# Mutations in an antibody Fv directed at ribosomal protein bS6

The target was small ribosomal subunit protein bS6 from an Omnitrophica bacterium.

Target sequence: MKKYEGMFIIKADLAKEGLEKTATQVQDIIKKQDGSLDNIKEWGKQKLAYPIKKHKEGVYYLIDFHIDTTAIAKIRRSFSLNESILRVLITEQA

Starting Fv, with heavy (HC) and light (LC) chains each numbered sequentially: VH: QVQLQESGPGLVAPSQSLSITCTVSGFSLTSFRVNWVRQPPGKGLEWLGMIYTDGGTSYNSALKSRLSISKDNSKSQVFLKMNSLHTDDTARYYCARLTLLSGPYWGQGTTLTVSS VL: DIVLTQSPASLSASVGETVTITCRASGNVGILLAWYQQKQGKSPQLLVYYANNLKDGVPSRFSGSGSGTQYSLKINSLQPEDFGSYYCQHDNSYPVTFGGGTKLEIK

This is the structural model for those sequences.
Amino acid sequence: MKKYEGMFIIKADLAKEGLEKTATQVQDIIKKQDGSLDNIKEWGKQKLAYPIKKHKEGVYYLIDFHIDTTAIAKIRRSFSLNESILRVLITEQA
Amino acid sequence: QVQLQESGPGLVAPSQSLSITCTVSGFSLTSFRVNWVRQPPGKGLEWLGMIYTDGGTSYNSALKSRLSISKDNSKSQVFLKMNSLHTDDTARYYCARLTLLSGPYWGQGTTLTVSS
Amino acid sequence: DIVLTQSPASLSASVGETVTITCRASGNVGILLAWYQQKQGKSPQLLVYYANNLKDGVPSRFSGSGSGTQYSLKINSLQPEDFGSYYCQHDNSYPVTFGGGTKLEIK
Repeated sequence: MKKYEGMFIIKADLAKEGLEKTATQVQDIIKKQDGSLDNIKEWGKQKLAYPIKKHKEGVYYLIDFHIDTTAIAKIRRSFSLNESILRVLITEQA
Repeated sequence: QVQLQESGPGLVAPSQSLSITCTVSGFSLTSFRVNWVRQPPGKGLEWLGMIYTDGGTSYNSALKSRLSISKDNSKSQVFLKMNSLHTDDTARYYCARLTLLSGPYWGQGTTLTVSS
Repeated sequence: DIVLTQSPASLSASVGETVTITCRASGNVGILLAWYQQKQGKSPQLLVYYANNLKDGVPSRFSGSGSGTQYSLKINSLQPEDFGSYYCQHDNSYPVTFGGGTKLEIK
């Protein structure tokens, strides 16, 4: 089990229910791979430094979590298949 | 408006099987997982299991051999089945969305009495 | 599985008193701990989420604190409507588990 920070940029043009669904899916992908969540921060809608998939804004969502390193490739793939997630950055923490 | 409602038999004999239906509205079962929780009279909350959006399940390890959770997405229904009932299984049974970010939402619960 | 141990199991207090209920986790749950109030015959109602965030509509006399493995729910200036049972719950990992509960009786 290693410590990670995940930064997720979610489409800002989703209705509230769509944002809740996407946030729940992110958490579930981690927990289904026997990960545990330590912290969750939502920074709200932010202007992007450059457009991503034609979107100029995104909702930033940060999760601190622990998971087996071998599961990282699986969760990255699952996140990439989610059309509501514009960007994912997963960083190992000390 | 998110709602969950349990429907069950009320009274069942020992050794029989329990079937409880949770009917949900205001959300899709393809978008959110649903949990089952029970509470014996005068006692605390016991998580029984859950069904994920893709149909996978997780169960309380102490009860896993007797539990089955399934769903019908098109009917907005989640099903709890428990075999080999004992009088200790007498409780109020809830279905719930337990995600803290977007809830939680609990049903009213349905009472099951296991008695001869 | 994370075991949540609540203390005390039961508590009697007078209107106007301040009480504290504790929840200890068998492993680190970070901030992903919630507190519920449950009235007799009703479903649980969320009071506090993410350890210290008060749900909208919950009176400010309720507060949560803690992180890691130790958490507290504090109720200042108890009111008659505060009697009932209180439960902690974690959302750190699967399975979800609950504390054993604290029954609060008002004298």

All structures and binding changes reported here were predicted by computation, not observed in experiments.

## The heavy chain against the target helix

The first mutation was HC Leu101 to Trp, in CDR-H3, where the leucine packed against target Tyr61. Relative to the starting design, the first incumbent, predicted affinity was essentially unchanged. Tryptophan kept that contact and also reached target Ala23, but the added surface apparently earned little, and leucine was retained.

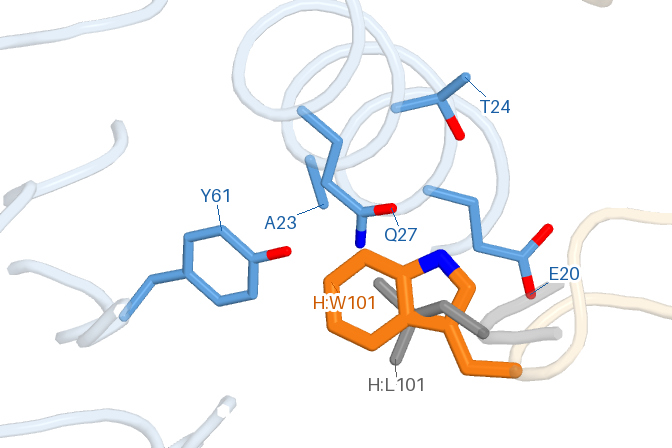
HC Leu101 to Trp near target Ala23 and Tyr61, with the old side chain gray, the new one orange and target residues blue. In every panel, a dashed line is a polar contact in that particular model; the text counts only contacts that most of the models share.

HC Arg33 to Ser replaced a CDR-H1 residue that formed a salt bridge with target Asp28 while lying close to target Lys31. In this binder, the mutation was predicted to boost binding, and the mutant became the incumbent. Serine hydrogen-bonded to Asp28 without placing a positive charge beside Lys31. Relief of that repulsion, or of the arginine's bulk, probably outweighed the lost salt bridge.

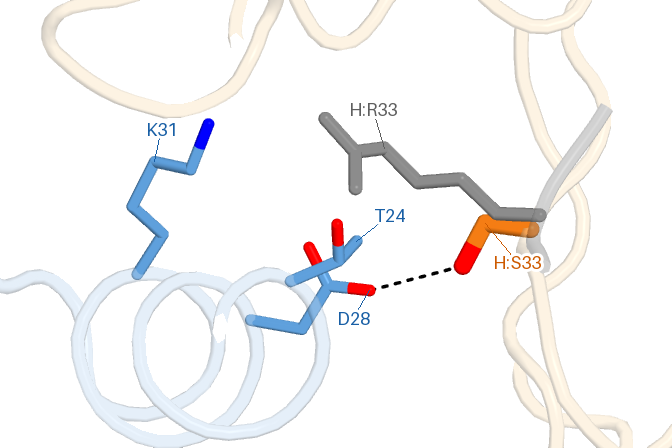
HC Arg33 to Ser near target Asp28 and Lys31.

HC Ser102 to Arg altered a CDR-H3 residue that lay against target Glu20 and hydrogen-bonded to Thr24. The modelled interface was about as favorable as the incumbent's, so serine stayed. Arginine formed a salt bridge with target Glu42, HC Arg97 formed another with Glu20, and HC Phe32 gained packing on Glu17 and Glu20. The loss of the Thr24 hydrogen bond, and of one from HC Ser31 to target Lys21, may have offset these gains.

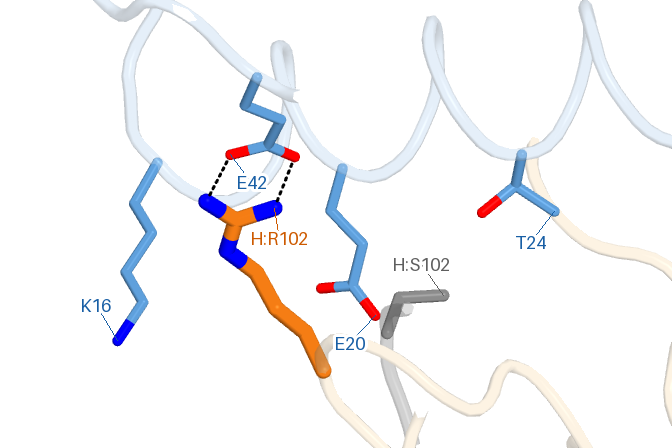
HC Ser102 to Arg near target Glu20, Thr24 and Glu42.

## The target strand and the CDR-H1 side of the site

The next mutant combined HC Ser33 to Val, HC Ser102 to Asp and LC Asn92 to Ala. The serines hydrogen-bonded to target Asp28 and Thr24, respectively, while Asn92, in CDR-L3, rested on target Ser36 and bonded to the Leu37 backbone through both main chain and side chain. Predicted affinity was neither raised nor lowered appreciably, and the incumbent stood. Val33 only grazed Asp28, but Asp102 kept the Thr24 bond, Ala92 kept the main-chain bond, and LC Asn28 gained a hydrogen bond to target Asp38. The asparagine side chain thus seemed dispensable, although compensation among the mutations was possible.

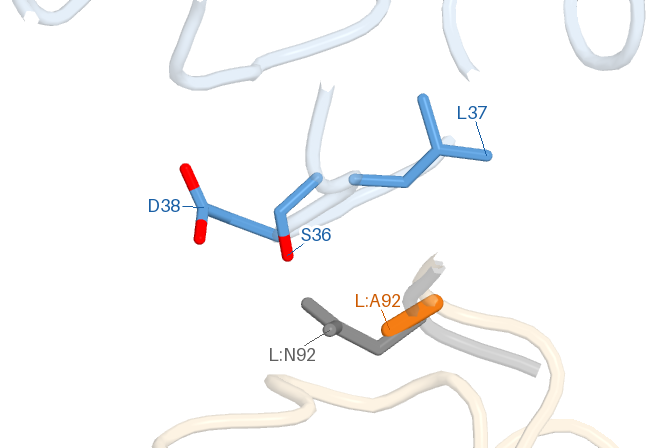
LC Asn92 to Ala near target Ser36, Leu37 and Asp38.

HC Phe32 to Asp, HC Ser33 to Tyr and LC Asn92 to Phe were introduced together. Phe32 packed on target Lys21 and Thr24, Ser33 bonded to Asp28, and Asn92 lay along Ser36 and Leu37. These mutations were predicted to reduce binding sharply and were discarded. No reliable binding geometry emerged, so contacts could not explain the result. Lost aromatic packing and crowding by either new ring were all plausible causes.

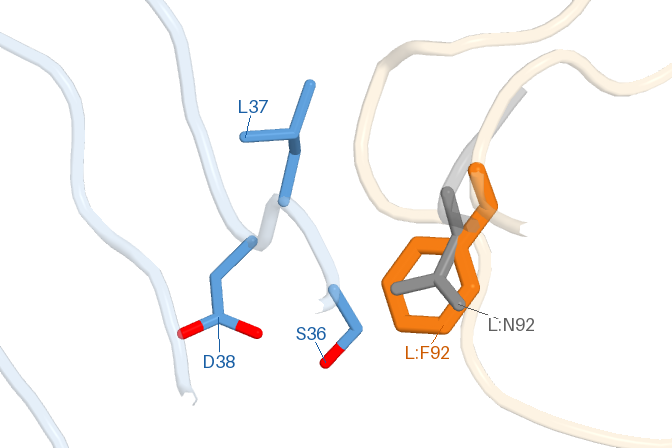
LC Asn92 to Phe near target Ser36, Leu37 and Asp38.

LC Asn92 to Phe was then paired with HC Ser31 to Thr, a CDR-H1 site where serine packed against and hydrogen-bonded to target Lys21. The computed interface was far worse than the incumbent's, again without a dependable placement of the Fv, and the pair was dropped. Suspicion fell on the shared Phe92, whose ring might obstruct the close approach to the Leu37 backbone, but it was never tested alone.

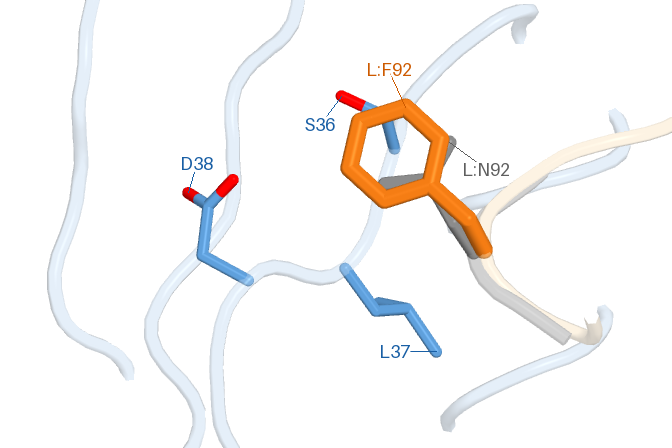
LC Asn92 to Phe with target residues Ser36 to Asp38.

Two glycines were replaced next: HC Gly26 to Pro in CDR-H1, and LC Gly30 to Ala in CDR-L1. They made only marginal contact with target Glu17 and Asp38, respectively. Predicted affinity was lowered, and both glycines were kept. Pro26 made no persistent contact. Ala30 packed on Asp38, but LC Ile31 lost its main-chain hydrogen bond to that residue and LC Leu32 lost its packing there. Even a methyl group may have displaced the loop from the strand, though the proline could also have contributed.

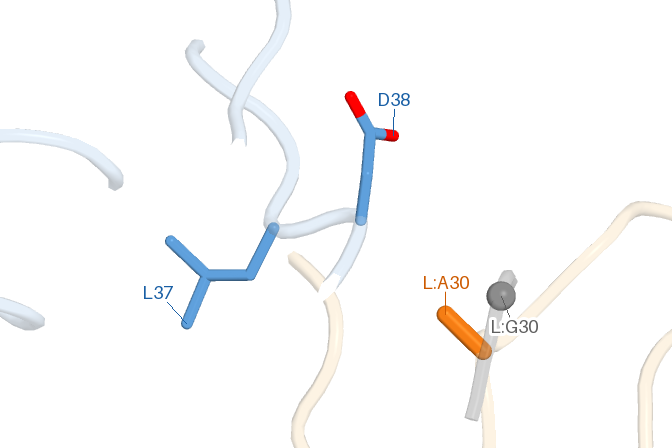
LC Gly30 to Ala near target Leu37 and Asp38.

## CDR-H3 and the light-chain loops

HC Leu101 to Phe was combined with HC Ser102 to Arg. In the incumbent, Leu101 packed on target Ala23, and Ser102 contacted Glu20 and Thr24. The pair was predicted to boost binding, giving a new incumbent. Phe101 spread across target Glu20, Ala23 and Tyr61, while the Arg102 salt bridge to Glu42 and the HC Arg97 bridge to Glu20 reappeared. Because Arg102 alone had been neutral in the same background, the phenylalanine evidently made the difference, perhaps by fitting well between helix and strand. Whether it needed the arginine was not established.

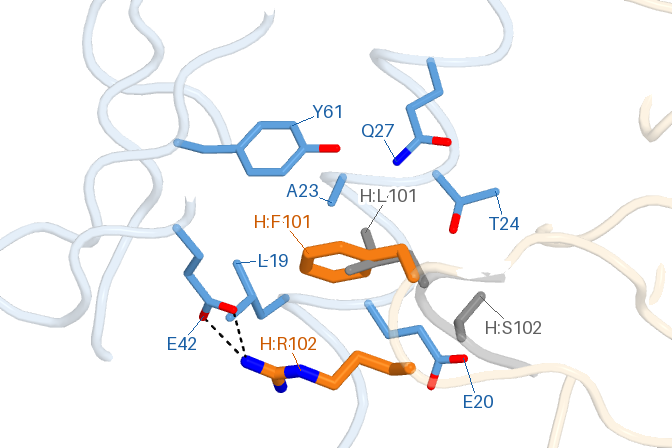
HC Leu101 to Phe and HC Ser102 to Arg near target Glu20, Ala23, Glu42 and Tyr61.

HC Arg97 to Tyr and LC Tyr94 to Asn followed. Arg97, at the base of CDR-H3, paired with target Glu20, and Tyr94, in CDR-L3, hydrogen-bonded to Asp28 and packed on Lys31. The modelled interface was much poorer than the incumbent's, and neither mutation was kept. Tyr97 hydrogen-bonded to Glu20 and Thr24, but Asn94 scarcely reached Lys31, and HC Phe32 and Phe101 lost packing on Thr24 and Ala23, respectively. Weakened contacts at both ends of the helix face probably mattered, in unknown proportion.

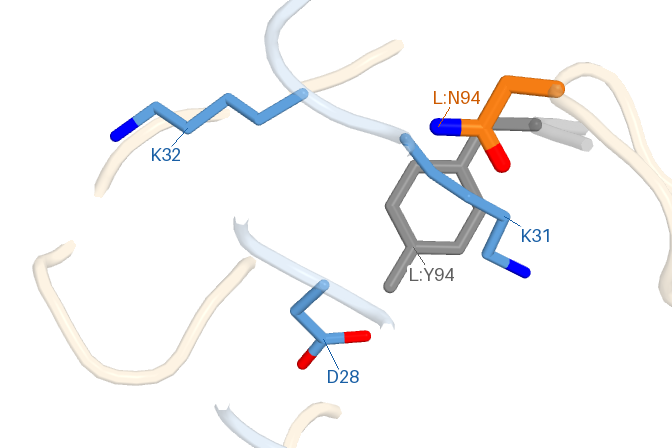
LC Tyr94 to Asn near target Asp28, Lys31 and Lys32.

HC Arg102 to Glu reversed the charge of a residue that packed on target Glu20 and formed a salt bridge with Glu42. Relative to the incumbent, predicted affinity fell steeply, so arginine remained. Glutamate still touched Glu20, but the Glu42 bridge disappeared, as did the bridge from HC Arg97 to Glu20. Repulsion from the two target glutamates was the likely cause. Aspartate had been tolerated in an earlier combination, possibly because its shorter side chain could bond to Thr24 instead.

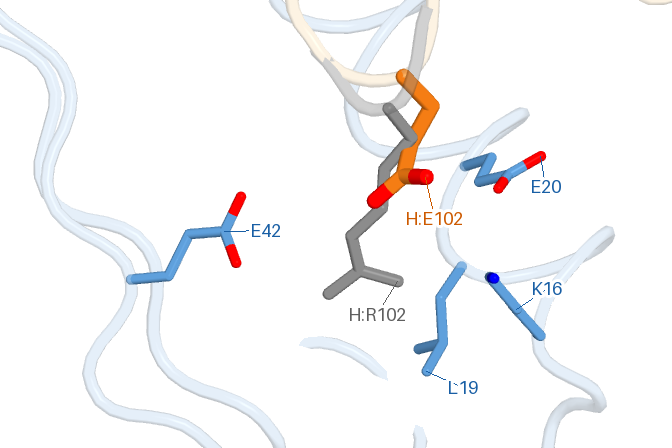
HC Arg102 to Glu near target Glu20 and Glu42.

Another mutant carried HC Arg102 to Tyr, LC Gly30 to Leu and LC Ile31 to Val. Arg102 engaged target Glu20 and Glu42, Gly30 skimmed Asp38, and Ile31 packed on Asn39 while bonding to the Asp38 main chain. The combination was predicted to reduce binding greatly and was set aside. Tyr102 hydrogen-bonded to Glu42 and Tyr61 and packed on Glu20 and Ala23, but HC Phe101 lost those last two contacts, suggesting competition between the rings. Leu30 packed on Asp38, and Val31 kept the Asn39 contact without the main-chain bond. Either region could have been responsible.

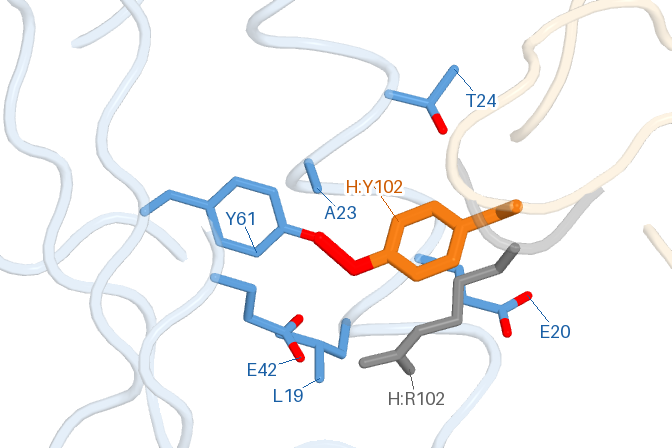
HC Arg102 to Tyr near target Glu20, Ala23, Glu42 and Tyr61.

HC Thr53 to Val, at a CDR-H2 position that just brushed target Lys32, was paired with LC Tyr94 to Glu, where tyrosine contacted Asp28 and Lys31. The computed interface was far less favorable, leaving the incumbent in place. Neither new residue held a stable contact, the Fv shifted on the target, and the HC contacts from Phe32 to Lys21 and from Arg97 to Glu20 were lost. Exchanging the ring for a carboxylate near Asp28 seemed the likelier cause, since Thr53 had touched so little.

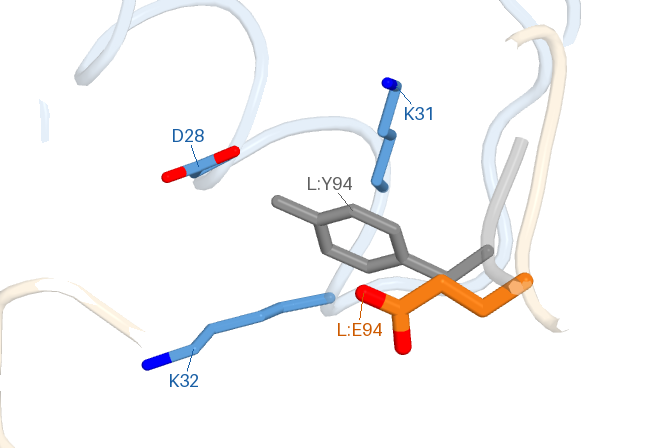
LC Tyr94 to Glu near target Asp28, Lys31 and Lys32.

## CDR-L1 and the two sides of the site

HC Phe32 to Thr and LC Leu32 to Lys replaced two hydrophobic residues. The phenylalanine covered target Glu20, Lys21 and Thr24, and the CDR-L1 leucine covered Leu37, Asp38 and Ile40. Predicted affinity was greatly lowered, and the mutant was not pursued. No credible complex was obtained, so the cause could not be located. Simultaneous loss of packing on helix and strand was one possibility.

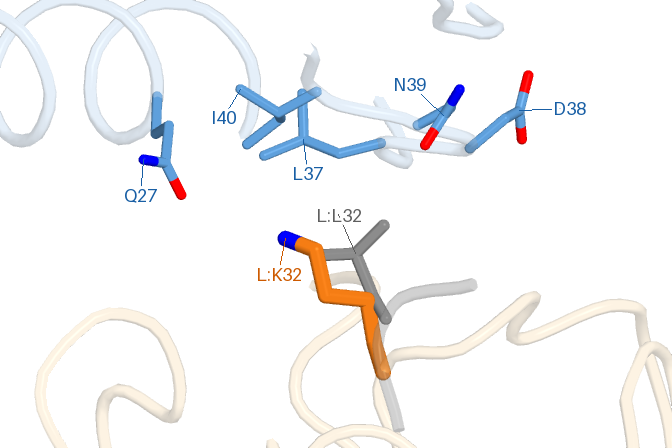
LC Leu32 to Lys near target Leu37, Asp38 and Ile40.

HC Thr99 to Glu, LC Leu32 to Arg and LC Asn92 to Ser made up the next mutant. Thr99, in CDR-H3, lightly touched target Thr24 and Gln27, Leu32 packed on the strand, and Asn92 bonded to the Leu37 backbone. Together they were predicted to boost binding, and the mutant became the incumbent. Arg32 kept packing on Leu37 and Asp38 and hydrogen-bonded to Gln27, despite the nearby positive charge of target Lys31. Ser92 preserved the Leu37 bonds, and Glu99 made slight contact with Lys31. HC Phe101 now reached Gln27 and Ile40, and HC Arg102 took over the Glu20 salt bridge from Arg97, while HC Phe32 left Lys21 and Thr24. Better engagement around Gln27 may have explained the gain, but no single mutation could be credited.

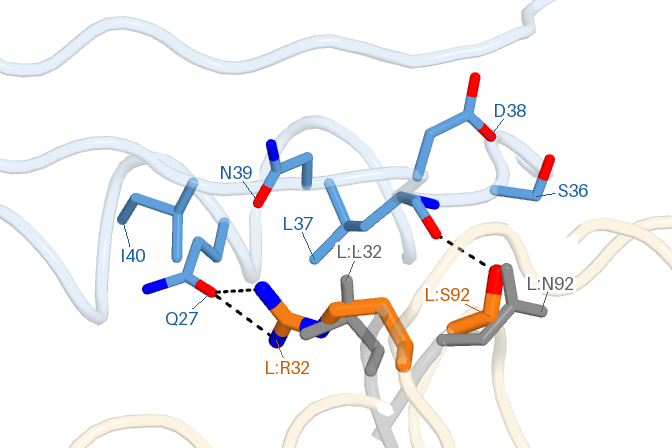
LC Leu32 to Arg and LC Asn92 to Ser near target Gln27, Ser36, Leu37 and Asp38.

## CDR-H1 near target Lys21, with other loop positions

HC Thr30 to Glu changed a CDR-H1 residue at the fringe of target Lys21. The modelled interface was roughly equal to the incumbent's, and threonine stayed. Glutamate formed a salt bridge with Lys21, but an ion pair at the rim probably gained little over contact with water.

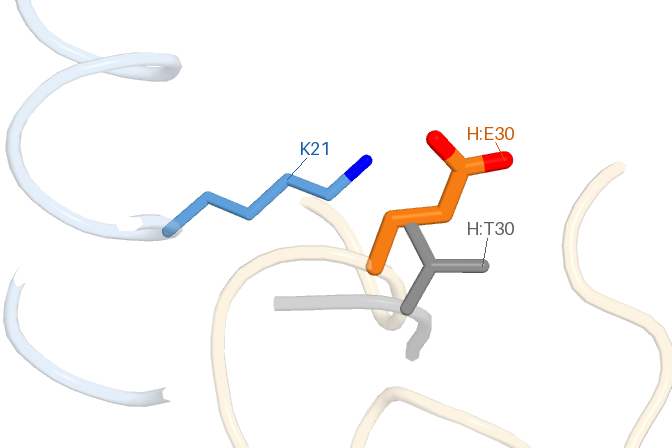
HC Thr30 to Glu near target Lys21.

HC Ser31 to Asp, HC Phe101 to Leu and HC Arg102 to Glu were made together. Ser31 lay on target Lys21, Phe101 packed on Ala23, Gln27 and Ile40, and Arg102 bridged Glu20 and Glu42. Predicted affinity dropped far below that of the incumbent, which was retained. Asp31 gained a salt bridge with Lys21, but Leu101 reached only Ala23, and Glu102 set a negative charge beside Glu20. Glu102 had been damaging alone and probably accounted for much of the loss.

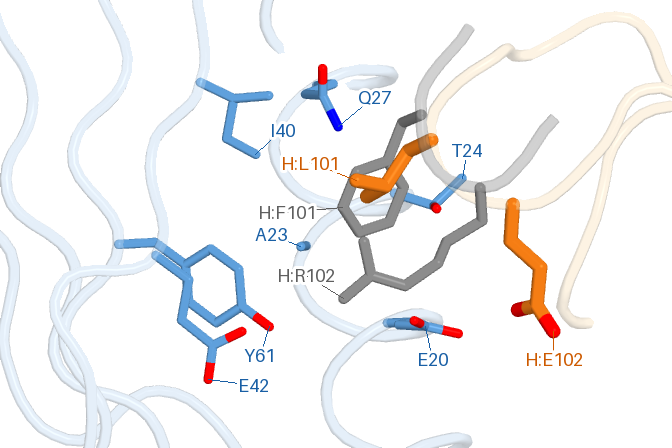
HC Phe101 to Leu and HC Arg102 to Glu near target Glu20, Ala23, Gln27, Ile40 and Glu42.

HC Ser31 to Gln was combined with LC Gly30 to Asn and LC Tyr94 to Glu. Ser31 touched target Lys21, Gly30 grazed Asp38, and Tyr94 hydrogen-bonded to Asp28 while packing on it, Lys31 and Lys32. These mutations were predicted to reduce binding severely and were not adopted. Gln31 added contacts with Glu17, Glu20 and Thr24, and Asn30 hydrogen-bonded to Asp38. However, LC Asn28 and Ile31 lost their bonds to Asp38, Ile31 left Asn39, and Glu94 retained only Lys31. The new polar contacts apparently could not replace the strand pairing and the tyrosine.

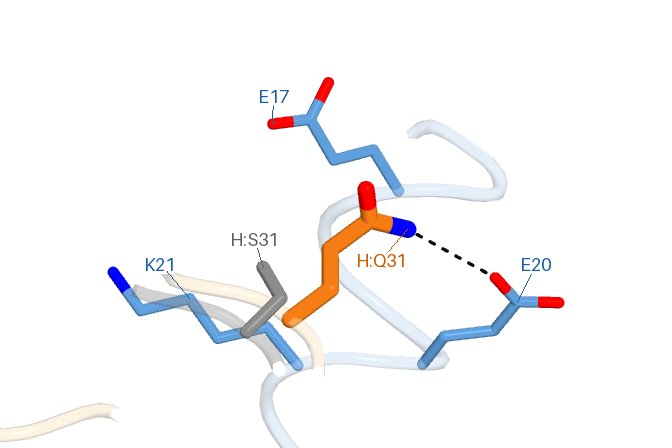
HC Ser31 to Gln near target Glu17, Glu20 and Lys21.

## What the target favored

The best design carried HC Arg33 to Ser, Thr99 to Glu, Leu101 to Phe and Ser102 to Arg, with LC Leu32 to Arg and Asn92 to Ser. It was predicted to bind far better than the starting Fv, through a confidently modelled interface.

Final sequence: VH: QVQLQESGPGLVAPSQSLSITCTVSGFSLTSFSVNWVRQPPGKGLEWLGMIYTDGGTSYNSALKSRLSISKDNSKSQVFLKMNSLHTDDTARYYCARLELFRGPYWGQGTTLTVSS VL: DIVLTQSPASLSASVGETVTITCRASGNVGIRLAWYQQKQGKSPQLLVYYANNLKDGVPSRFSGSGSGTQYSLKINSLQPEDFGSYYCQHDSSYPVTFGGGTKLEIK

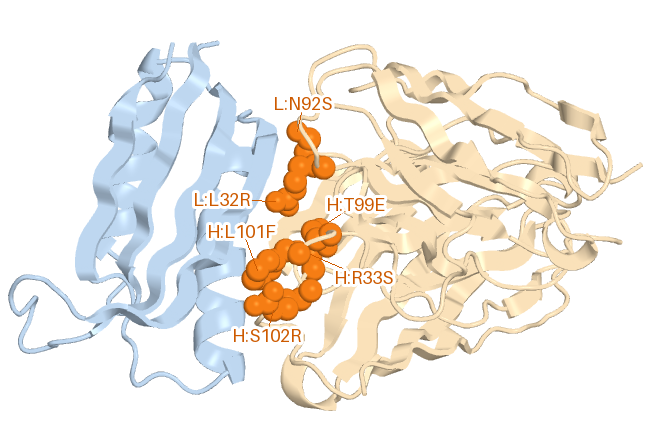
The final complex, with the target pale blue, the binder pale orange and side chains that differ from the start as orange spheres.

Along the target helix, the predictions favored phenylalanine at HC 101, covering Ala23, Gln27 and Ile40, beside arginine at HC 102, pairing with Glu20 and Glu42. Near Asp28 and Lys31 they preferred a small, uncharged residue to arginine at HC 33. They also favored keeping LC Tyr94 and HC Phe32, whose replacements always fared badly, although only in combinations. HC Tyr52 and Asp54 contacted target Lys32 but were never varied.

Along the strand, the predictions favored main-chain hydrogen bonds from LC 92 to target Leu37 and from LC Ile31 to Asp38. These went with a compact residue such as serine at LC 92 and glycine at LC 30, as every mutant that replaced this glycine lost the Asp38 main-chain bond. At LC 32, arginine suited the best combination, packing on the strand while reaching Gln27.

The predictions argued against glutamate at HC 102 and, less conclusively, against phenylalanine at LC 92 or any side chain at LC 30. Extra salt bridges to target Lys21 brought no evident predicted benefit.